Researcher: The target is a carrier domain-containing protein from Bacteroidota, possibly a single domain of it: MTKDEIKAEIKGVIEPYVMQKELLDNLSDEIQLIGDLKINSAHVVDIVLDIEEKYDITIDDESINKMNTIGEAIEVILEKMKKD

The starting design is an 86-residue minibinder: SPESEEERLEREEMVRQKNKAFVKLAIPEIKEKAEESGGKDLEEVLEEKLDDVRAVVRRLKETYGVNGEEEYMAFLNRLIEEAKNQ

Modelled complex:
Amino acid sequence: MTKDEIKAEIKGVIEPYVMQKELLDNLSDEIQLIGDLKINSAHVVDIVLDIEEKYDITIDDESINKMNTIGEAIEVILEKMKKD
Amino acid sequence: SPESEEERLEREEMVRQKNKAFVKLAIPEIKEKAEESGGKDLEEVLEEKLDDVRAVVRRLKETYGVNGEEEYMAFLNRLIEEAKNQ
Repeated sequence: MTKDEIKAEIKGVIEPYVMQKELLDNLSDEIQLIGDLKINSAHVVDIVLDIEEKYDITIDDESINKMNTIGEAIEVILEKMKKD
Repeated sequence: SPESEEERLEREEMVRQKNKAFVKLAIPEIKEKAEESGGKDLEEVLEEKLDDVRAVVRRLKETYGVNGEEEYMAFLNRLIEEAKNQ
């Protein structure tokens, strides 16, 4: 899958948790999940677990710590998919 | 088929490590919320997040089959106490 395809799918995963929906229209790689989108930290748990189920991957603790922005989340997904 | 003991221990360790990572994500949020609330202490913020914490534990149990509630709460409380001492 391409980065653009993964970003579109992540957008659907995070949408229920984003208060300012217009931020999803132009989701740049630098946008922070908690800091910019204001996603509740408990919902980040849901997002990570939903991603694991969607792609049949395991996102370890080290990777969770690196998933601060949209771009970083995409890279973690791409990296974990290669190990399947 | 039944999970081996080695597989169970690996799954439990994975859940423990994920709980630690998720707690670290929560600390800046809790500190920010306490500041926005005009000096509400971190314990009051934790009480407001109790339902969120329980939901996380429930979701981790559903996903991995491991009850991590005690460990998650211990890590969260420890990190909040450390933040109060800064």

Where do they meet?

Modeller: Binder helices 1 and 2 cover a hydrophobic patch formed by target Val44, Val45, Val48, Leu49 and Ile64. Around it lie the target's polar Asn40 and Ser41 and acidic Asp46, Asp50, Glu52 and Asp61. All structures and outcomes here are computed rather than measured, so real binding may differ.

Researcher: Binder Phe75, in helix 3, has no lasting target contact. Does F75E undermine what the starting design does well?

Modeller: No, it is predicted to build on it, and becomes the reference, the design each new mutation is made on. Glu75 also stays off the target, so contacts don't explain the gain.

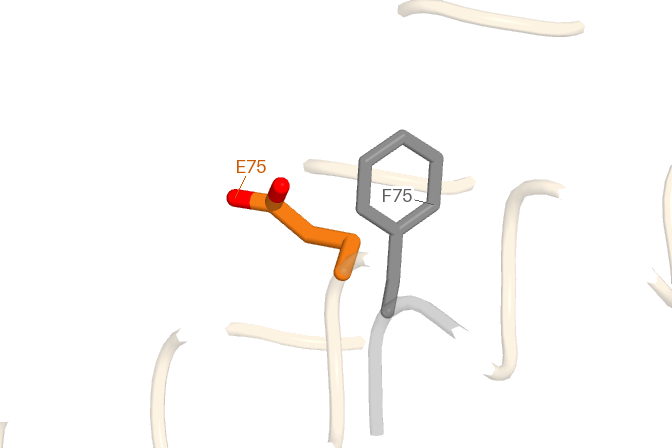
F75E, with the old side chain gray and the new orange; target residues, blue elsewhere, are too distant to appear. The close-ups each come from a single predicted structure, whose polar contacts are dashed; some don't hold up in repeat predictions, and the text doesn't count them.

Researcher: Binder Gln17 rests against target Asp61. What would you expect Q17E to do to binding?

Modeller: Probably nothing, so the reference stays. Glu17 keeps that contact, and the nearby like charge seems tolerated.

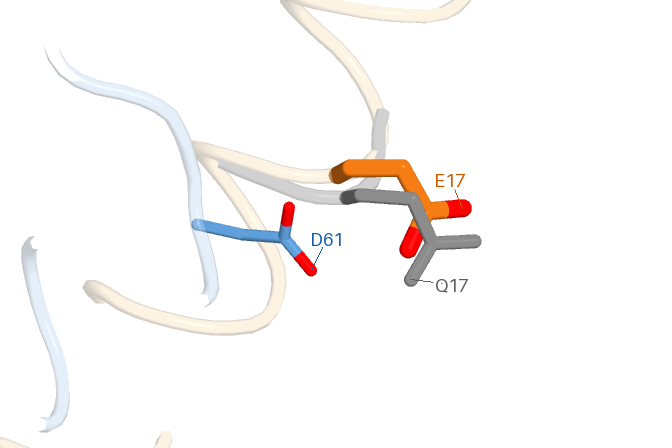
Q17E beside target Asp61.

Researcher: Binder Leu9, in helix 1, lies outside the interface. Up, down or flat after L9R?

Modeller: Flat, by prediction. Arg9 doesn't engage the target either, and isn't kept.

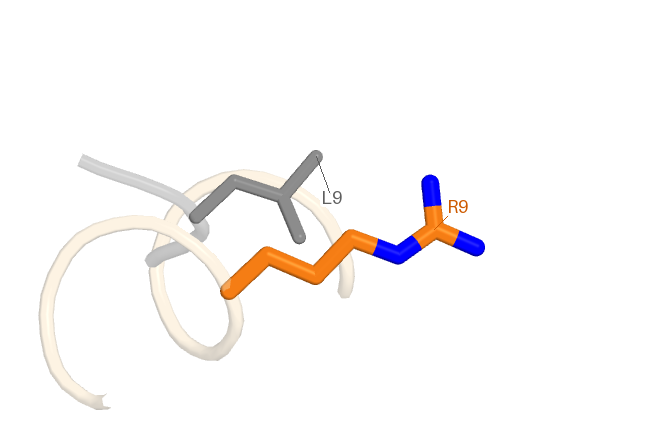
L9R, with no target residue nearby.

Researcher: Binder Ala21 sits against target Asp61 and Ile64. Does A21F undermine the reference?

Modeller: Yes, predicted binding weakens. Phe21 keeps both partners and adds target Asn65, but binder Gln17 leaves Asp61 and binder Glu29 fits less closely against target Ser41. The ring may be nudging helix 1 out of place.

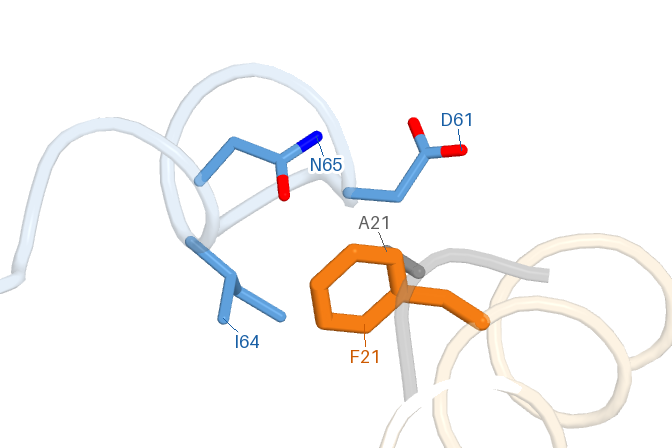
A21F with target Asp61, Ile64 and Asn65.

Researcher: Binder Val23, in helix 1, has no regular target partner. What should V23A do?

Modeller: It is expected to strengthen binding, and joins F75E in the reference. Ala23 has no target partner either, so any benefit is presumably indirect.

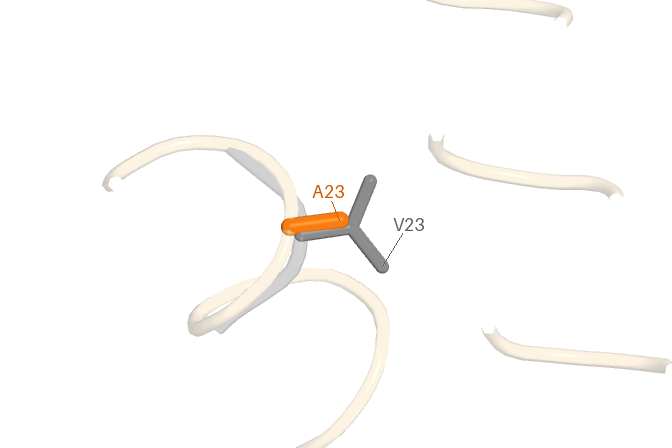
V23A, with no target residue in range.

Researcher: In helix 2, binder Asp52 hydrogen-bonds to target Asn40 and touches Ala42. Up, down or flat after D52I?

Modeller: Sharply down in the prediction. Ile52 loses both contacts and only grazes target Ser41. A branched hydrocarbon probably suits this polar edge poorly.

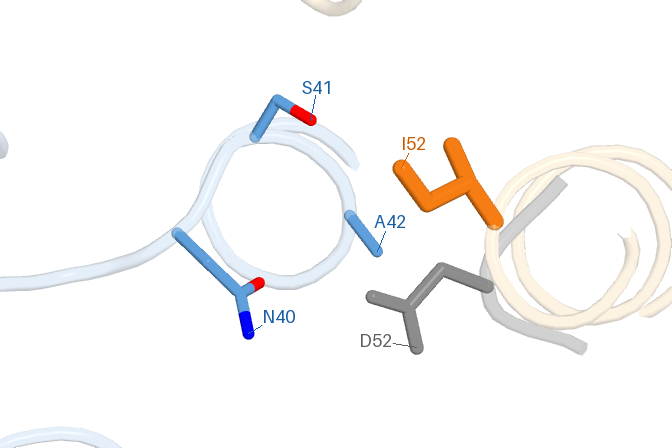
D52I with target Asn40, Ser41 and Ala42.

Researcher: Binder Leu25 nestles against target Ile34 and Val44. Does L25A undercut the reference?

Modeller: Yes, modelled binding falls. Ala25 merely brushes target Ile34, Ser41 and Asn65, and binder Lys18 slips off target Ile64. Other binder residues gain contacts with target Val44 and Val45, but apparently cannot replace leucine's hydrophobic reach.

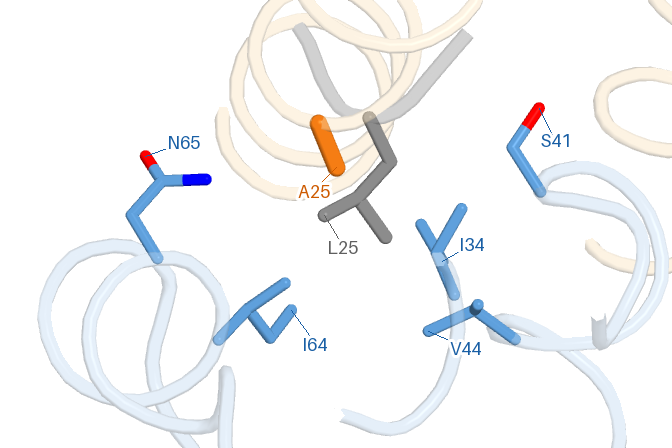
L25A with target Ile34, Ser41, Val44 and Asn65.

Researcher: Binder Lys18 forms a salt bridge with target Glu52, hydrogen-bonds to the Ile59 backbone and touches Ile64. What do you expect from K18F?

Modeller: Probably weaker binding, going by the prediction. Phe18 lies against target Asp60, Asp61 and Ile64, but a ring supplies neither the charge nor the hydrogen bond, which likely accounts for the loss.

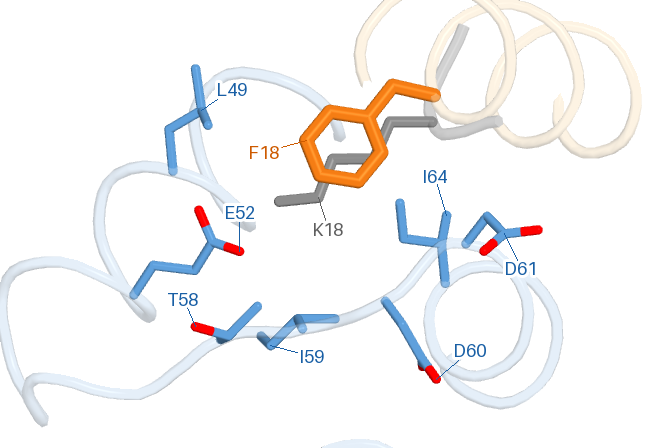
K18F with target Glu52, Ile59, Asp60, Asp61 and Ile64.

Researcher: Binder Leu60 leans on target Leu49. Which way does binding go after L60P?

Modeller: Far down, as computed. Pro60 loses that contact, and binder Glu29 and Asp52 lose packing against target Ser41 and Ala42. Proline lacks a backbone amide hydrogen, so it may distort helix 2.

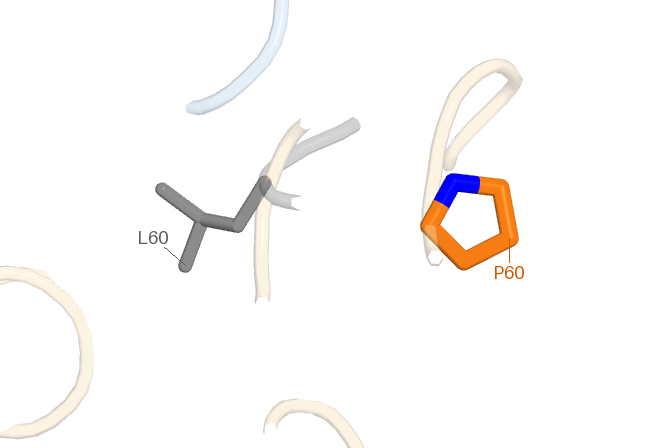
L60P, with the old binder laid onto the new pose.

Researcher: Binder Glu29 sits against target Ser41, hydrogen-bonding to its backbone and side chain. Does E29Y undermine the reference?

Modeller: Yes, severely, in the prediction. Tyr29 only skims target Asn40, and binder Asp52 and Val56 leave target Ala42. The bulky phenol seems unable to replace a carboxylate accepting those bonds.

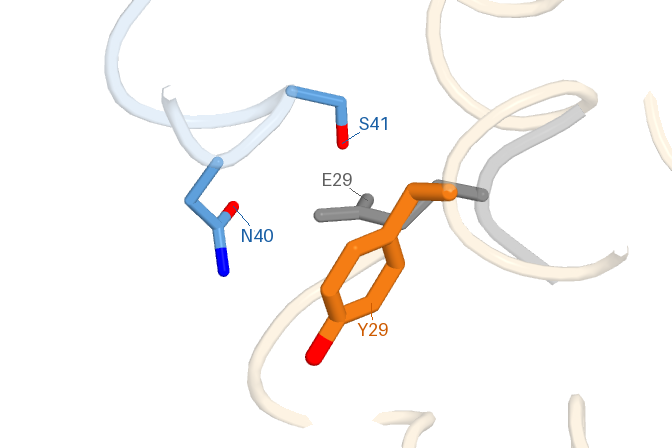
E29Y with target Asn40 and Ser41.

Researcher: Binder Phe22 contacts target Val45, Val48 and Ile64; binder Leu25 meets target Ile34 and Val44; binder Tyr64 hydrogen-bonds to target Glu52. What would F22W+L25M+Y64G do?

Modeller: It is expected to weaken binding greatly. The binder adopts a different pose, with Trp22 against target Tyr17, Met19 and His43, while its Met25 and Gly64 are disengaged. Altering several anchors together probably unseats it, though no single mutation can be blamed.

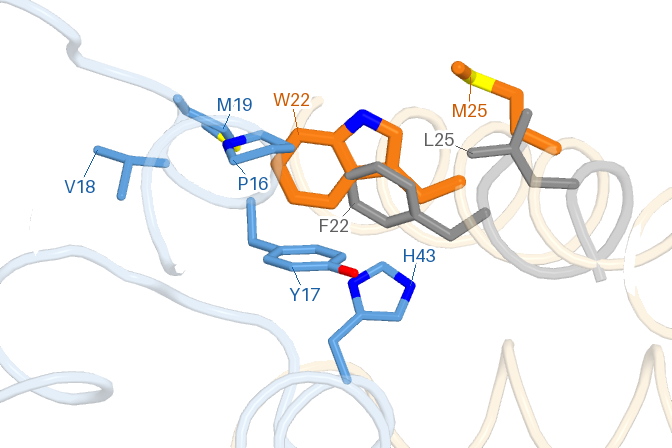
F22W+L25M near target Tyr17, Met19 and His43, with the old binder laid onto the new pose.

Researcher: Binder Ala21 and Phe22 share target Ile64, while binder Glu62 has no target partner. Up, down or flat after A21I+F22Y+E62R?

Modeller: Down, by prediction. Ile21 keeps alanine's partners, Arg62 stays free, and Tyr22 retains only target Val45. Binder Asp52 also loses its bond to target Asn40. Poorer hydrophobic coverage is a plausible cause, but this round doesn't separate the mutations.

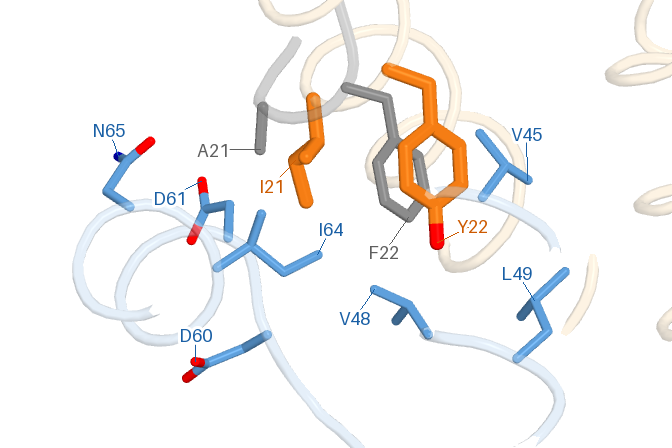
A21I+F22Y with target Val45, Val48, Asp61 and Ile64.

Researcher: Binder Gln17 still touches target Asp61. With V23A now present, does Q17E undermine the reference?

Modeller: No, it is predicted to keep pace, and the reference stands. Glu17 again meets Asp61, where water may screen the repulsion.

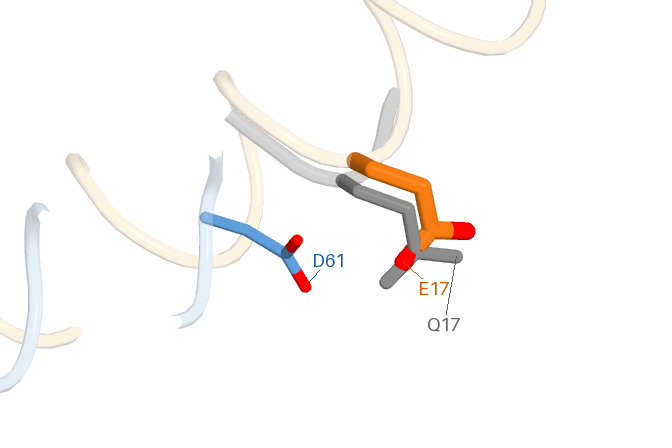
Q17E next to target Asp61.

Researcher: Back on helix 1, binder Glu29 holds target Ser41 through hydrogen bonds. What would you expect from E29L?

Modeller: Much weaker predicted binding. Leu29 touches target Ile34 and Ser41, but its side chain cannot hydrogen-bond. Binder Lys18, Asp52 and Val56 also lose contacts. As with tyrosine, the missing carboxylate is the likely cause.

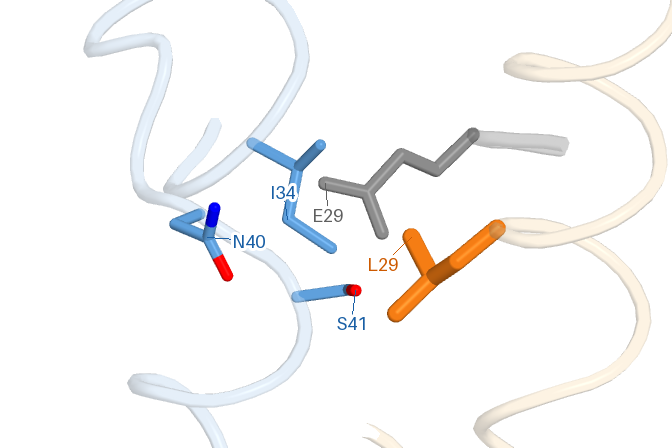
E29L with target Ile34, Asn40 and Ser41.

Researcher: Binder Lys49 grazes target Asn40 and Ser41; binder Glu10 and Arg58 make no lasting contact. Up, down or flat after E10R+K49M+R58D?

Modeller: Far up in the prediction, and all three enter the reference. None of the new side chains steadily touches the target. Elsewhere, binder Met14, Lys18 and Leu60 gain target Thr58, Asp60 and Val45, respectively, while binder Asp52 lets go and Glu29 loses some packing. The binder may settle differently, but the contacts don't show why, or which mutation matters.

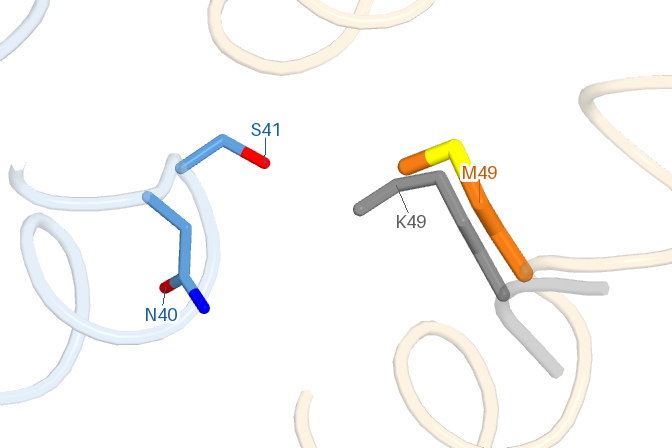
K49M with target Asn40 and Ser41.

Researcher: Binder Phe22 still lies against target Val45, Val48 and Ile64. Does F22Y alone undermine the new reference?

Modeller: Yes, modelled binding weakens. Tyr22 trades target Val48 for Val44, and binder Arg59 loses its salt bridge to target Asp50, although binder Asp52 regains its partners. A hydroxyl is probably costly to bury in this hydrophobic patch.

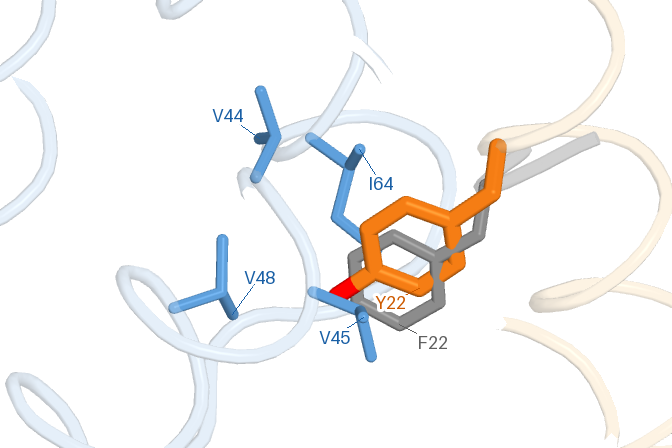
F22Y with target Val44, Val45, Val48 and Ile64.

Researcher: Binder Ala26 just brushes target Ser41. What should A26G do to binding?

Modeller: It is expected to weaken it greatly. The binder cannot be placed reliably, so its contacts are unknown. Glycine's flexibility may loosen helix 1 between binder Phe22 and Glu29.

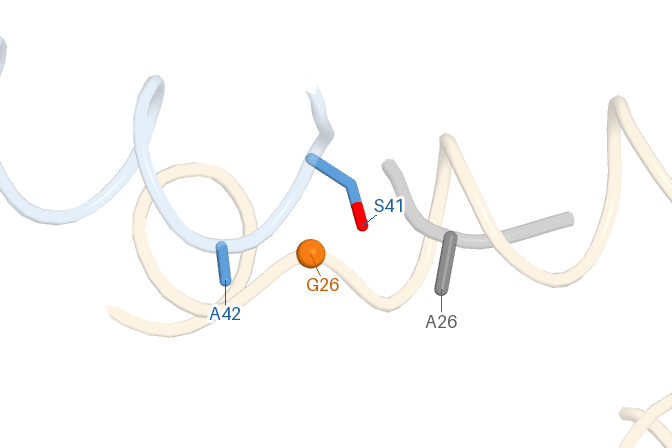
A26G near target Ser41 and Ala42, with the variant laid onto the earlier design's pose.

Researcher: Binder Ala21 meets target Asp61 and Ile64, while binder Glu69 and Glu70, in helix 3, have no target partners. Up, down or flat after A21I+E69Y+E70D?

Modeller: Steeply down, as computed. Ile21 adds target Asp60, and Tyr69 and Asp70 stay off the target. Binder Lys24 gains a salt bridge to target Asp61, but binder Gln17 and Lys18 lose packing nearby. Crowding at position 21 would fit the earlier rounds, though the helix 3 mutations may contribute.

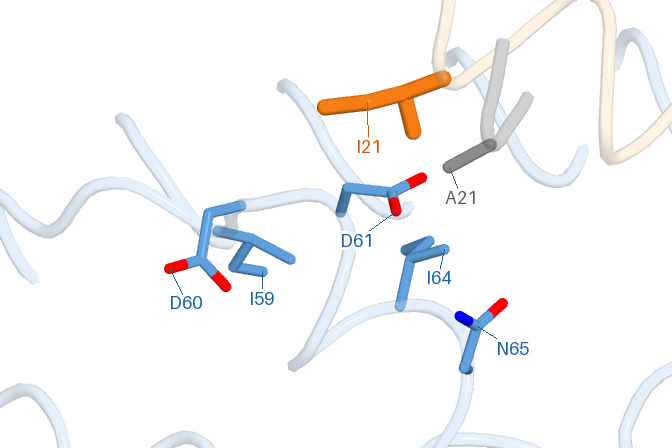
A21I with target Asp60, Asp61 and Ile64.

Researcher: Which design comes out best overall?

Modeller: The one carrying E10R+V23A+K49M+R58D+F75E, predicted to bind far better than the start and with a confidently modelled interface: SPESEEERLRREEMVRQKNKAFAKLAIPEIKEKAEESGGKDLEEVLEEMLDDVRAVVDRLKETYGVNGEEEYMAELNRLIEEAKNQ

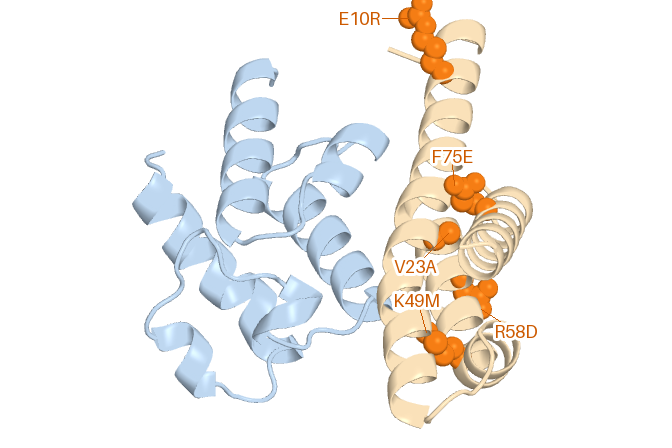
The whole final complex, with the target pale blue, the binder pale orange and side chains that differ from the start as orange spheres.

Researcher: So what does this target want from a binder?

Modeller: The predictions favor a hydrophobic center flanked by polar anchors. On binder helix 1, that means phenylalanine at 22 over target Val45, Val48 and Ile64, leucine at 25 reaching target Val44, and small, helix-friendly alanines at 21 and 26. At one end, binder Lys18 offers a positive charge to target Glu52; at the other, binder Glu29 accepts hydrogen bonds from target Ser41.

On helix 2, binder Val56, Leu60 and Thr63 cover target Ala42, Val45 and Leu49. Binder Arg59 pairs with target Asp46 and Asp50, and binder Tyr64 hydrogen-bonds to target Glu52.

In the binder, the predictions disfavor bulk at 21, a hydroxyl at 22, a short side chain at 25, glycine at 26 and proline at 60. Hydrophobic replacements at 18, 29 and 52 also fare poorly, although binder Asp52 has no steady contact in the best design. Every predicted gain comes from positions with little or no target contact, which favors keeping the anchors and varying the residues around them.